# Side-chain swaps in a nanobody against a Kingella nucleotidyltransferase domain

The starting design is a 126-residue nanobody that meets its target with all three CDR loops. CDR1 rests against a helical stretch, CDR2 reaches toward acidic side chains, and CDR3 covers a largely hydrophobic patch. The target is the polymerase beta nucleotidyltransferase domain-containing protein from Kingella negevensis.

Target sequence: MIDLTETHYHIVQAILSRYLPPHYRAWAFGSRVKGTTRQYSDLNLAIISKTPLDLTTLTLLENAFSDSDLPFIVDIVDWASCDRVFQQIIQQNYQEIPF

Starting nanobody: EVQLVESGGGLVQPGGSLRLSCAASGRTFEIRSMAWFRQAPGQEREFVAGIRVLDGRTLYADSVRGRFTNSRDNSKNTLYLQMNSLRAEDTAVYYCAAAKYSLSGSLMQEYAVHYWGQGTLVTVSS

Predicted starting complex, target first:
Amino acid sequence: MIDLTETHYHIVQAILSRYLPPHYRAWAFGSRVKGTTRQYSDLNLAIISKTPLDLTTLTLLENAFSDSDLPFIVDIVDWASCDRVFQQIIQQNYQEIPF
Amino acid sequence: EVQLVESGGGLVQPGGSLRLSCAASGRTFEIRSMAWFRQAPGQEREFVAGIRVLDGRTLYADSVRGRFTNSRDNSKNTLYLQMNSLRAEDTAVYYCAAAKYSLSGSLMQEYAVHYWGQGTLVTVSS
Repeated sequence: MIDLTETHYHIVQAILSRYLPPHYRAWAFGSRVKGTTRQYSDLNLAIISKTPLDLTTLTLLENAFSDSDLPFIVDIVDWASCDRVFQQIIQQNYQEIPF
Repeated sequence: EVQLVESGGGLVQPGGSLRLSCAASGRTFEIRSMAWFRQAPGQEREFVAGIRVLDGRTLYADSVRGRFTNSRDNSKNTLYLQMNSLRAEDTAVYYCAAAKYSLSGSLMQEYAVHYWGQGTLVTVSS
């Protein structure tokens, strides 16, 4: 499904659970979902909510991923800030990460 | 709202150098990545170089790797593109771009860009 090791997957889940309120969802998309992953390809996560993610929470997430043991960059996309074309692209090929 | 203003374009001989600047103003705290795109006559706009605000990681199109250097001055919200060893095929209008999220890998596409500058013309001709 998602091209992540079990260890990396659990690190991602732990960070999301720690910093996101329970009504948010997270969708992985991009190369790690399409099967086009290269070693150390970025992980792209869309944070799903009706309203934009506040700056404090976004900053905390970015810092937590940067400080983690993950060997790749995690890019956070705020779904509510995406235009419709980008949202449609994400919707065509994503995998939810439950946390 | 974010405004992006490019400068530094001009006429240069093959093998020469130019440095482009892009000054960002307005709600610059929203910017998570910046990039340069270019468009030659009759061509689609293409990615040239990008930079993540958080850590300064840079990405380059294969056609410019080793010749162009992308950098950013966080204190001035200014993006730079140092272009060395210029070739005729580098002739294009160069656009500054910014996004509210980090753009990387296959996401370096026009549809992921939130803000565009008006562009600056670079002409490489003998």

The structures here are computed, so read every effect on binding as a prediction, not a measurement. Residues are numbered sequentially along each chain, without an antibody numbering scheme. Each step makes one swap in the best design so far, called the parent.

Step 1. Tyr111→Thr shrinks a CDR3 residue that lies against the target's helical Val85, Phe86 and Ile89. Would you keep the variant or drop it? Prediction: drop it; binding suffers badly. The model no longer places the nanobody with confidence. Threonine is probably too short to cover the hydrophobic surface that the ring spans.

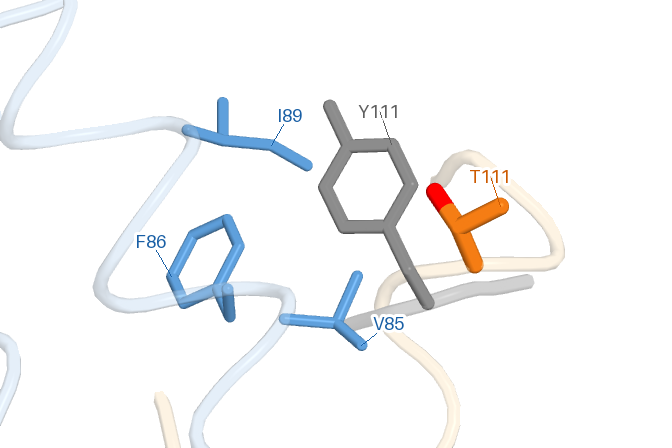
Tyr111→Thr beside target Val85, Phe86 and Ile89, with the old side chain in gray, the new one in orange and target residues in blue. These views use one predicted model apiece and draw its polar contacts as dashes; a bond that most other predictions lack is treated as absent in the text.

Step 2. Ser104, in CDR3, hydrogen-bonds to the target's Asp42 and Asp75. Does Ser104→Ala reduce affinity? Prediction: yes, it reduces it. The variant has no reliable docked position. Alanine lacks the hydroxyl, which likely leaves these carboxylates short of a partner.

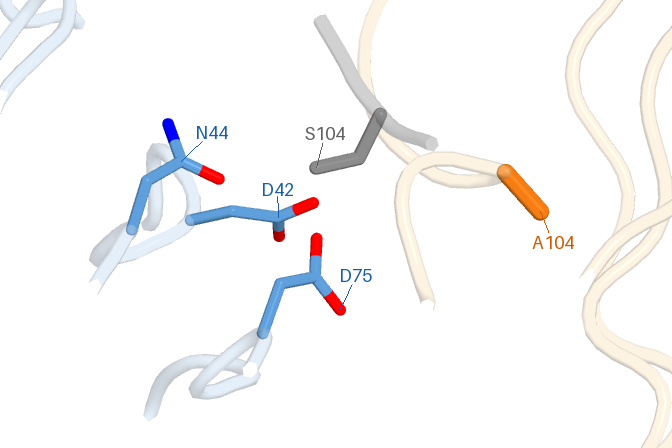
Ser104→Ala, laid onto the parent's pose, with target Asp42, Asn44 and Asp75.

Step 3. Ala112, also in CDR3, touches the target's Phe86. How would Ala112→Phe change engagement with the target? Prediction: it weakens engagement sharply. The modeled arrangement becomes uncertain. Aromatic rings often pair well, but a space that suits a methyl group may have no room for one.

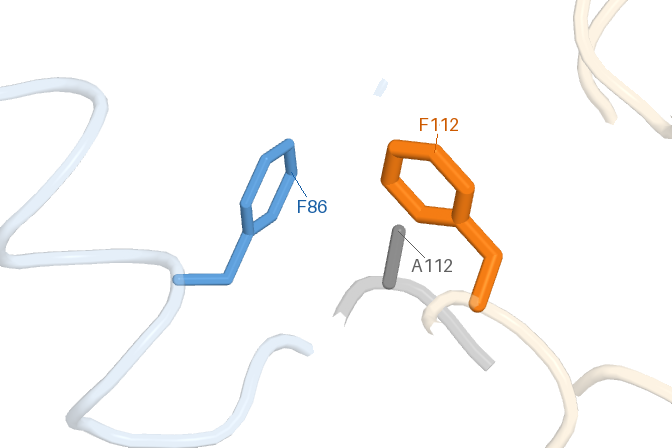
Ala112→Phe next to target Phe86.

Step 4. His114, late in CDR3, hydrogen-bonds to the backbone of the target's Ser81. Does His114→Thr improve binding, or is it a liability? Prediction: neither; it's roughly neutral, and the parent stays. Threonine makes no lasting contact, and the nanobody's Tyr111 loses touch with target Val85. That hydrogen bond appears dispensable, at least with threonine here.

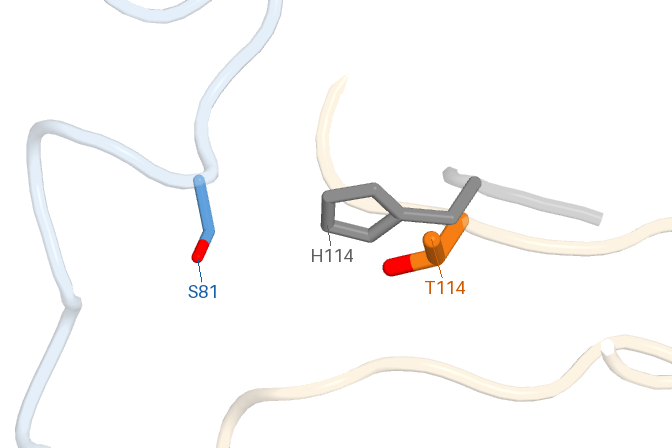
His114→Thr near target Ser81.

Step 5. Val113→Phe enlarges a CDR3 residue that has no consistent contact with the target. Keep it or drop it? Prediction: keep it; binding improves, and this variant becomes the parent. Phenylalanine doesn't settle against the target either, so contacts don't explain the gain. It may help support the loop's shape.

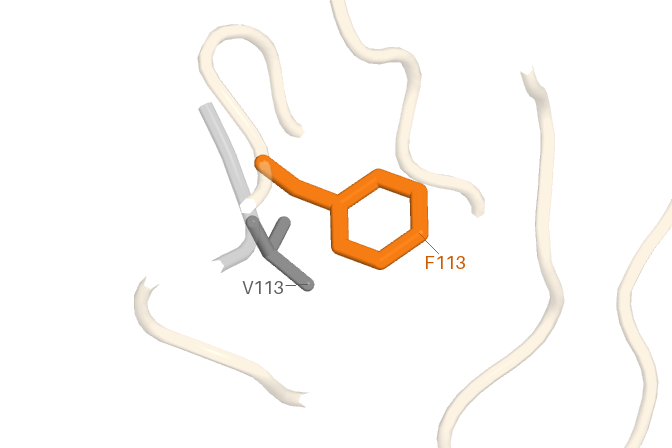
Val113→Phe, with no target residue close enough to draw.

Step 6. Tyr101, in CDR3, nestles against the target's Val77, Cys82 and Phe86. Does Tyr101→Phe, which removes only the hydroxyl, lower affinity? Prediction: no, it raises it, and the swap joins Phe113 in the parent. The ring keeps its neighbors and also meets target Asp78 and Ser81. Without a polar tip to accommodate, it probably sits more snugly between strand and helix.

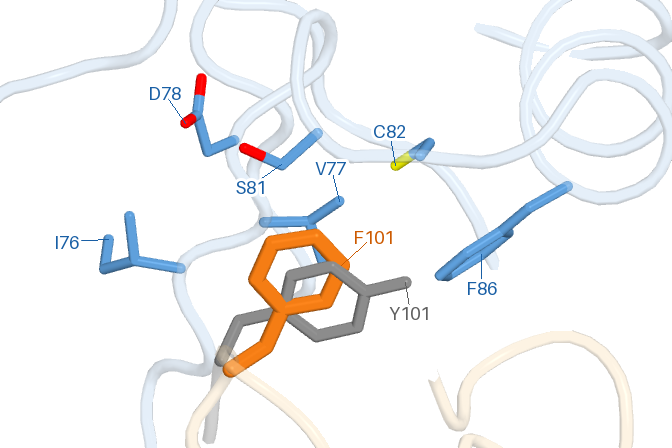
Tyr101→Phe among target Ile76, Val77, Asp78, Ser81, Cys82 and Phe86.

Step 7. Gly105, in CDR3, only grazes the target's Asp42. What would Gly105→Leu do to engagement? Prediction: it strengthens engagement greatly, and Leu105 is carried forward. Leucine itself holds no contact, but the interface shifts. The nanobody's Arg52 gains a salt bridge to target Asp42, and its Leu103 reaches Phe86. Meanwhile its Arg32 lets go of target Leu58 and Thr59, and its Arg57 leaves Ile73. Replacing a flexible glycine may steady the loop in a more favorable shape.

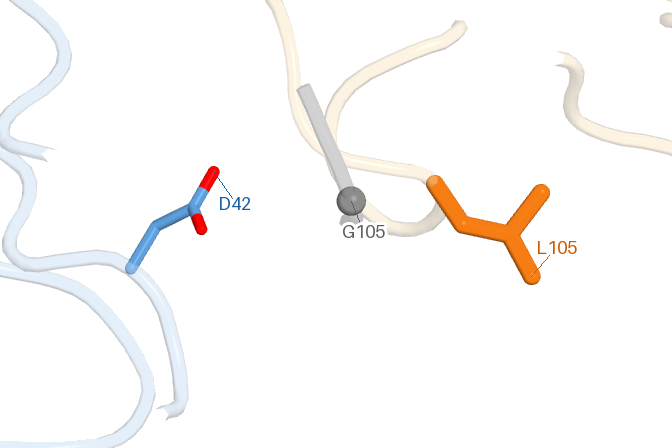
Gly105→Leu near target Asp42.

Step 8. The parent's His114 still bonds to the backbone of target Ser81. Is His114→Ser a help or a liability? Prediction: it's a liability. Serine makes no stable contact. Threonine lost the same bond at little cost, so that alone doesn't explain the drop. Threonine's extra methyl may matter, or the changes made to the parent since then.

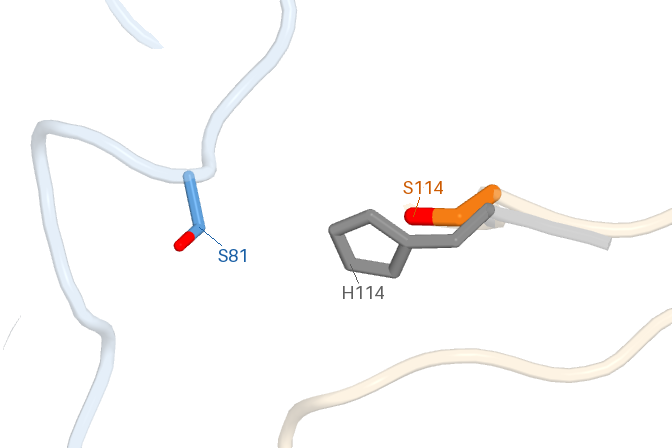
His114→Ser near target Ser81.

Step 9. Arg32→Phe replaces a CDR1 residue that forms a salt bridge with the target's helical Glu62. Would you keep this one? Prediction: drop it; binding suffers heavily. The ring leans on target Leu55 and Leu58 instead. The nanobody's Arg57 returns to Ile73 and its Ser104 engages Asp42 and Asp75, but the Arg52–Asp42 bridge and Leu103–Phe86 contact gained in step 7 vanish. Hydrophobic contact apparently can't replace the charge pair, which may also help orient the binder.

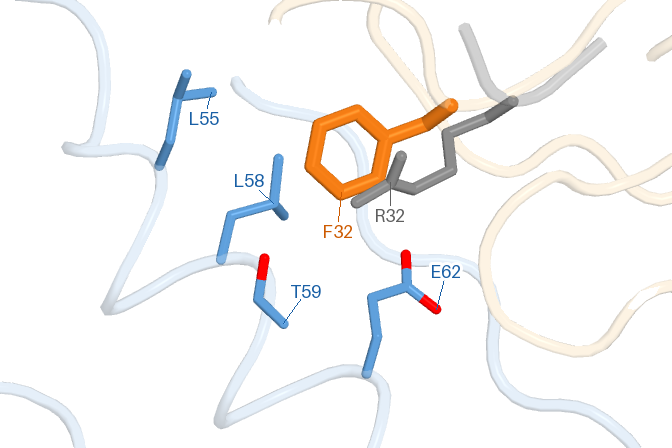
Arg32→Phe with target Leu55, Leu58, Thr59 and Glu62.

Step 10. Arg52, in CDR2, forms salt bridges with the target's Asp42 and Asp75. Does Arg52→Ser cost affinity? Prediction: yes, it does. Serine falls out of contact, although the nanobody's Ser102 picks up a hydrogen bond to Asp75. A neutral hydroxyl is likely a poor substitute for a long, positive side chain between acids.

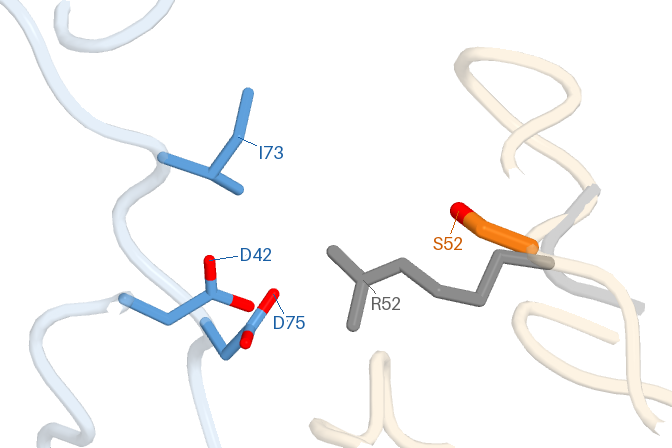
Arg52→Ser with target Asp42, Ile73 and Asp75.

Step 11. The nanobody's Phe29, in CDR1, rests on the target's Leu55. How would Phe29→Val change engagement? Prediction: it leaves engagement about the same, so the parent keeps phenylalanine. Valine still touches Leu55, suggesting that a modest hydrophobic side chain is enough here.

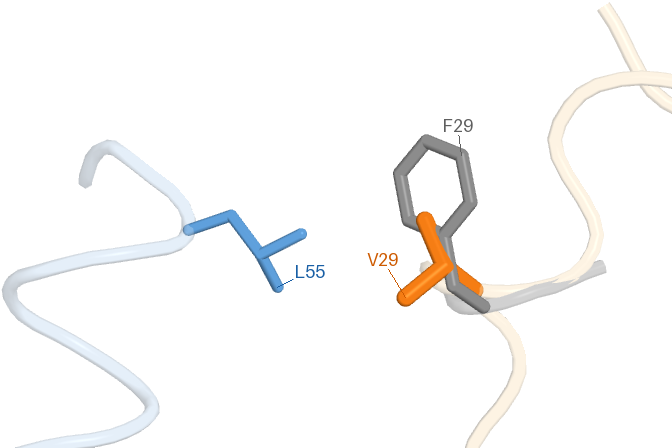
Nanobody Phe29→Val against target Leu55.

Step 12. Arg52→Tyr puts an aromatic ring where arginine bridges target Asp42 and Asp75. Does it improve binding, or is it a liability? Prediction: it's a serious liability. Tyrosine only brushes Asp42, and the nanobody's Leu54 loses contact with target Glu62. Like serine, it offers no charge, and its rigid bulk may also displace CDR2.

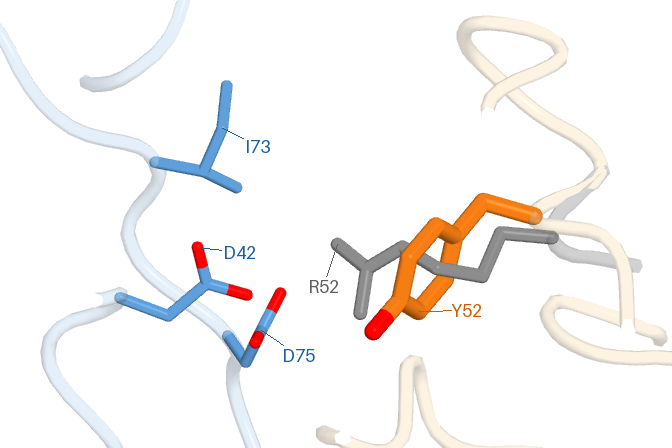
Arg52→Tyr with target Asp42, Ile73 and Asp75.

Step 13. Leu107→Arg changes a CDR3 residue tucked against the target's own Phe29 and Phe86. Keep or drop? Prediction: drop it; binding falls steeply. No dependable binding geometry emerges. Arginine can stack on aromatic rings, but burying its charge in this greasy spot is probably too costly.

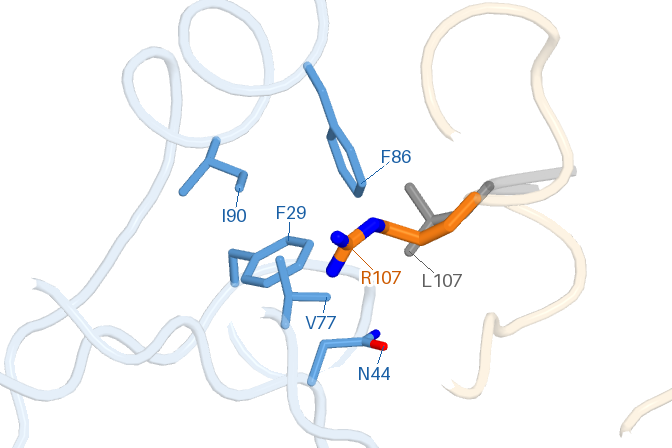
Leu107→Arg, laid onto the parent's pose, with target Phe29, Asn44, Val77, Phe86 and Ile90.

Step 14. The nanobody's Phe101 contacts target Val77, Asp78, Ser81, Cys82 and Phe86. Does Phe101→Tyr reduce affinity now that Leu105 is in place? Prediction: yes, it reduces it. The contacts with Asp78 and Ser81 disappear, mirroring step 6 and supporting the idea that the hydroxyl hinders a close fit.

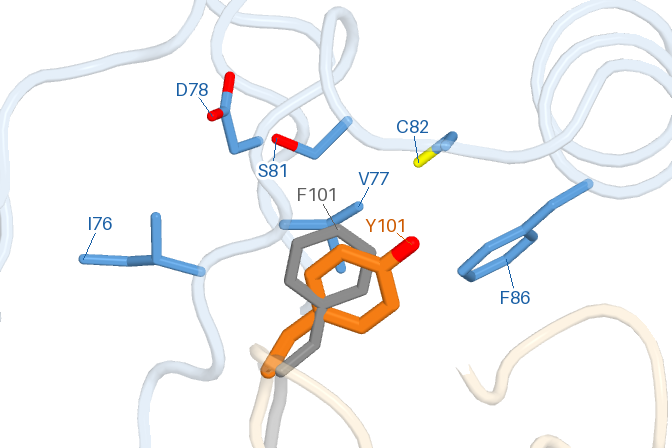
Phe101→Tyr among target Ile76, Val77, Asp78, Ser81, Cys82 and Phe86.

Step 15. Phe101→Gln puts a flexible amide into that same site between the target's Val77 and Phe86. How would engagement change? Prediction: it weakens greatly. Glutamine keeps Val77 and hydrogen-bonds to the backbone of Asp78, but gives up Ser81, Cys82 and Phe86. Together with the tyrosine results, this suggests the site values a nonpolar ring above a hydrogen bond.

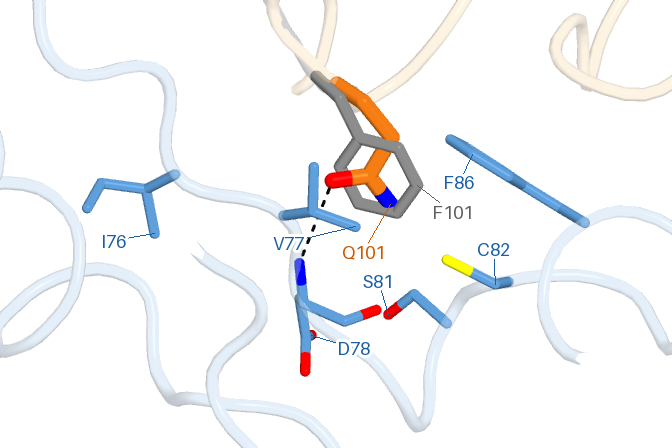
Phe101→Gln among target Ile76, Val77, Asp78, Ser81, Cys82 and Phe86.

Step 16. The nanobody's Asp55, in CDR2, lies against the target's Ile73. Does the charge reversal Asp55→Arg help binding or hurt it? Prediction: it's a major liability. Arginine hydrogen-bonds to target Ser66 instead, while the nanobody's Leu54 loses Glu62 and its Arg57 loses the salt bridge to Asp42. Another positive charge in this arginine-rich loop may push its neighbors out of position.

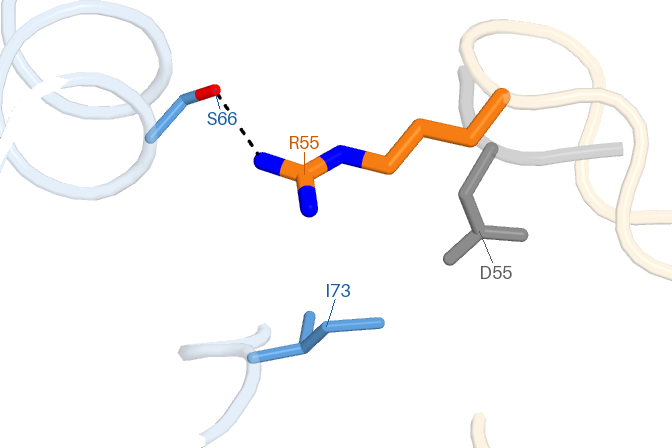
Asp55→Arg with target Ser66 and Ile73.

The best design overall is the one from step 7, carrying Tyr101→Phe, Gly105→Leu and Val113→Phe. Its interface is modeled with confidence, and it is predicted to bind far better than the starting design.

Final nanobody: EVQLVESGGGLVQPGGSLRLSCAASGRTFEIRSMAWFRQAPGQEREFVAGIRVLDGRTLYADSVRGRFTNSRDNSKNTLYLQMNSLRAEDTAVYYCAAAKFSLSLSLMQEYAFHYWGQGTLVTVSS

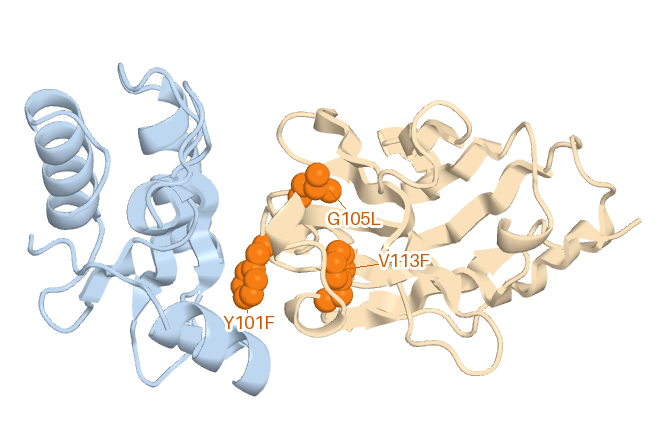
The final complex, with the target in pale blue, the nanobody in pale orange and the side chains that differ from the start as orange spheres.

So what does this target want? Around its Phe86, the predictions favor well-fitted hydrophobic side chains from CDR3: a ring without a hydroxyl at 101, leucine at 107, a large aromatic at 111 and something small at 112. At its acidic residues, they favor arginine at nanobody position 52 for Asp42 and Asp75, and at 32 for Glu62. Asp55 is worth keeping in CDR2. So is Ser104, though it was tested only in the starting design.

The predictions also favor leucine over glycine at 105 and phenylalanine over valine at 113, even though neither holds the target directly. Nanobody position 29 tolerates valine, while 114 gives mixed results and is safest as histidine. The changes to avoid are polar groups at 101, arginine at 55 or 107, bulk at 112, a short side chain at 111, and trading either of the arginines at 32 and 52 for a neutral residue.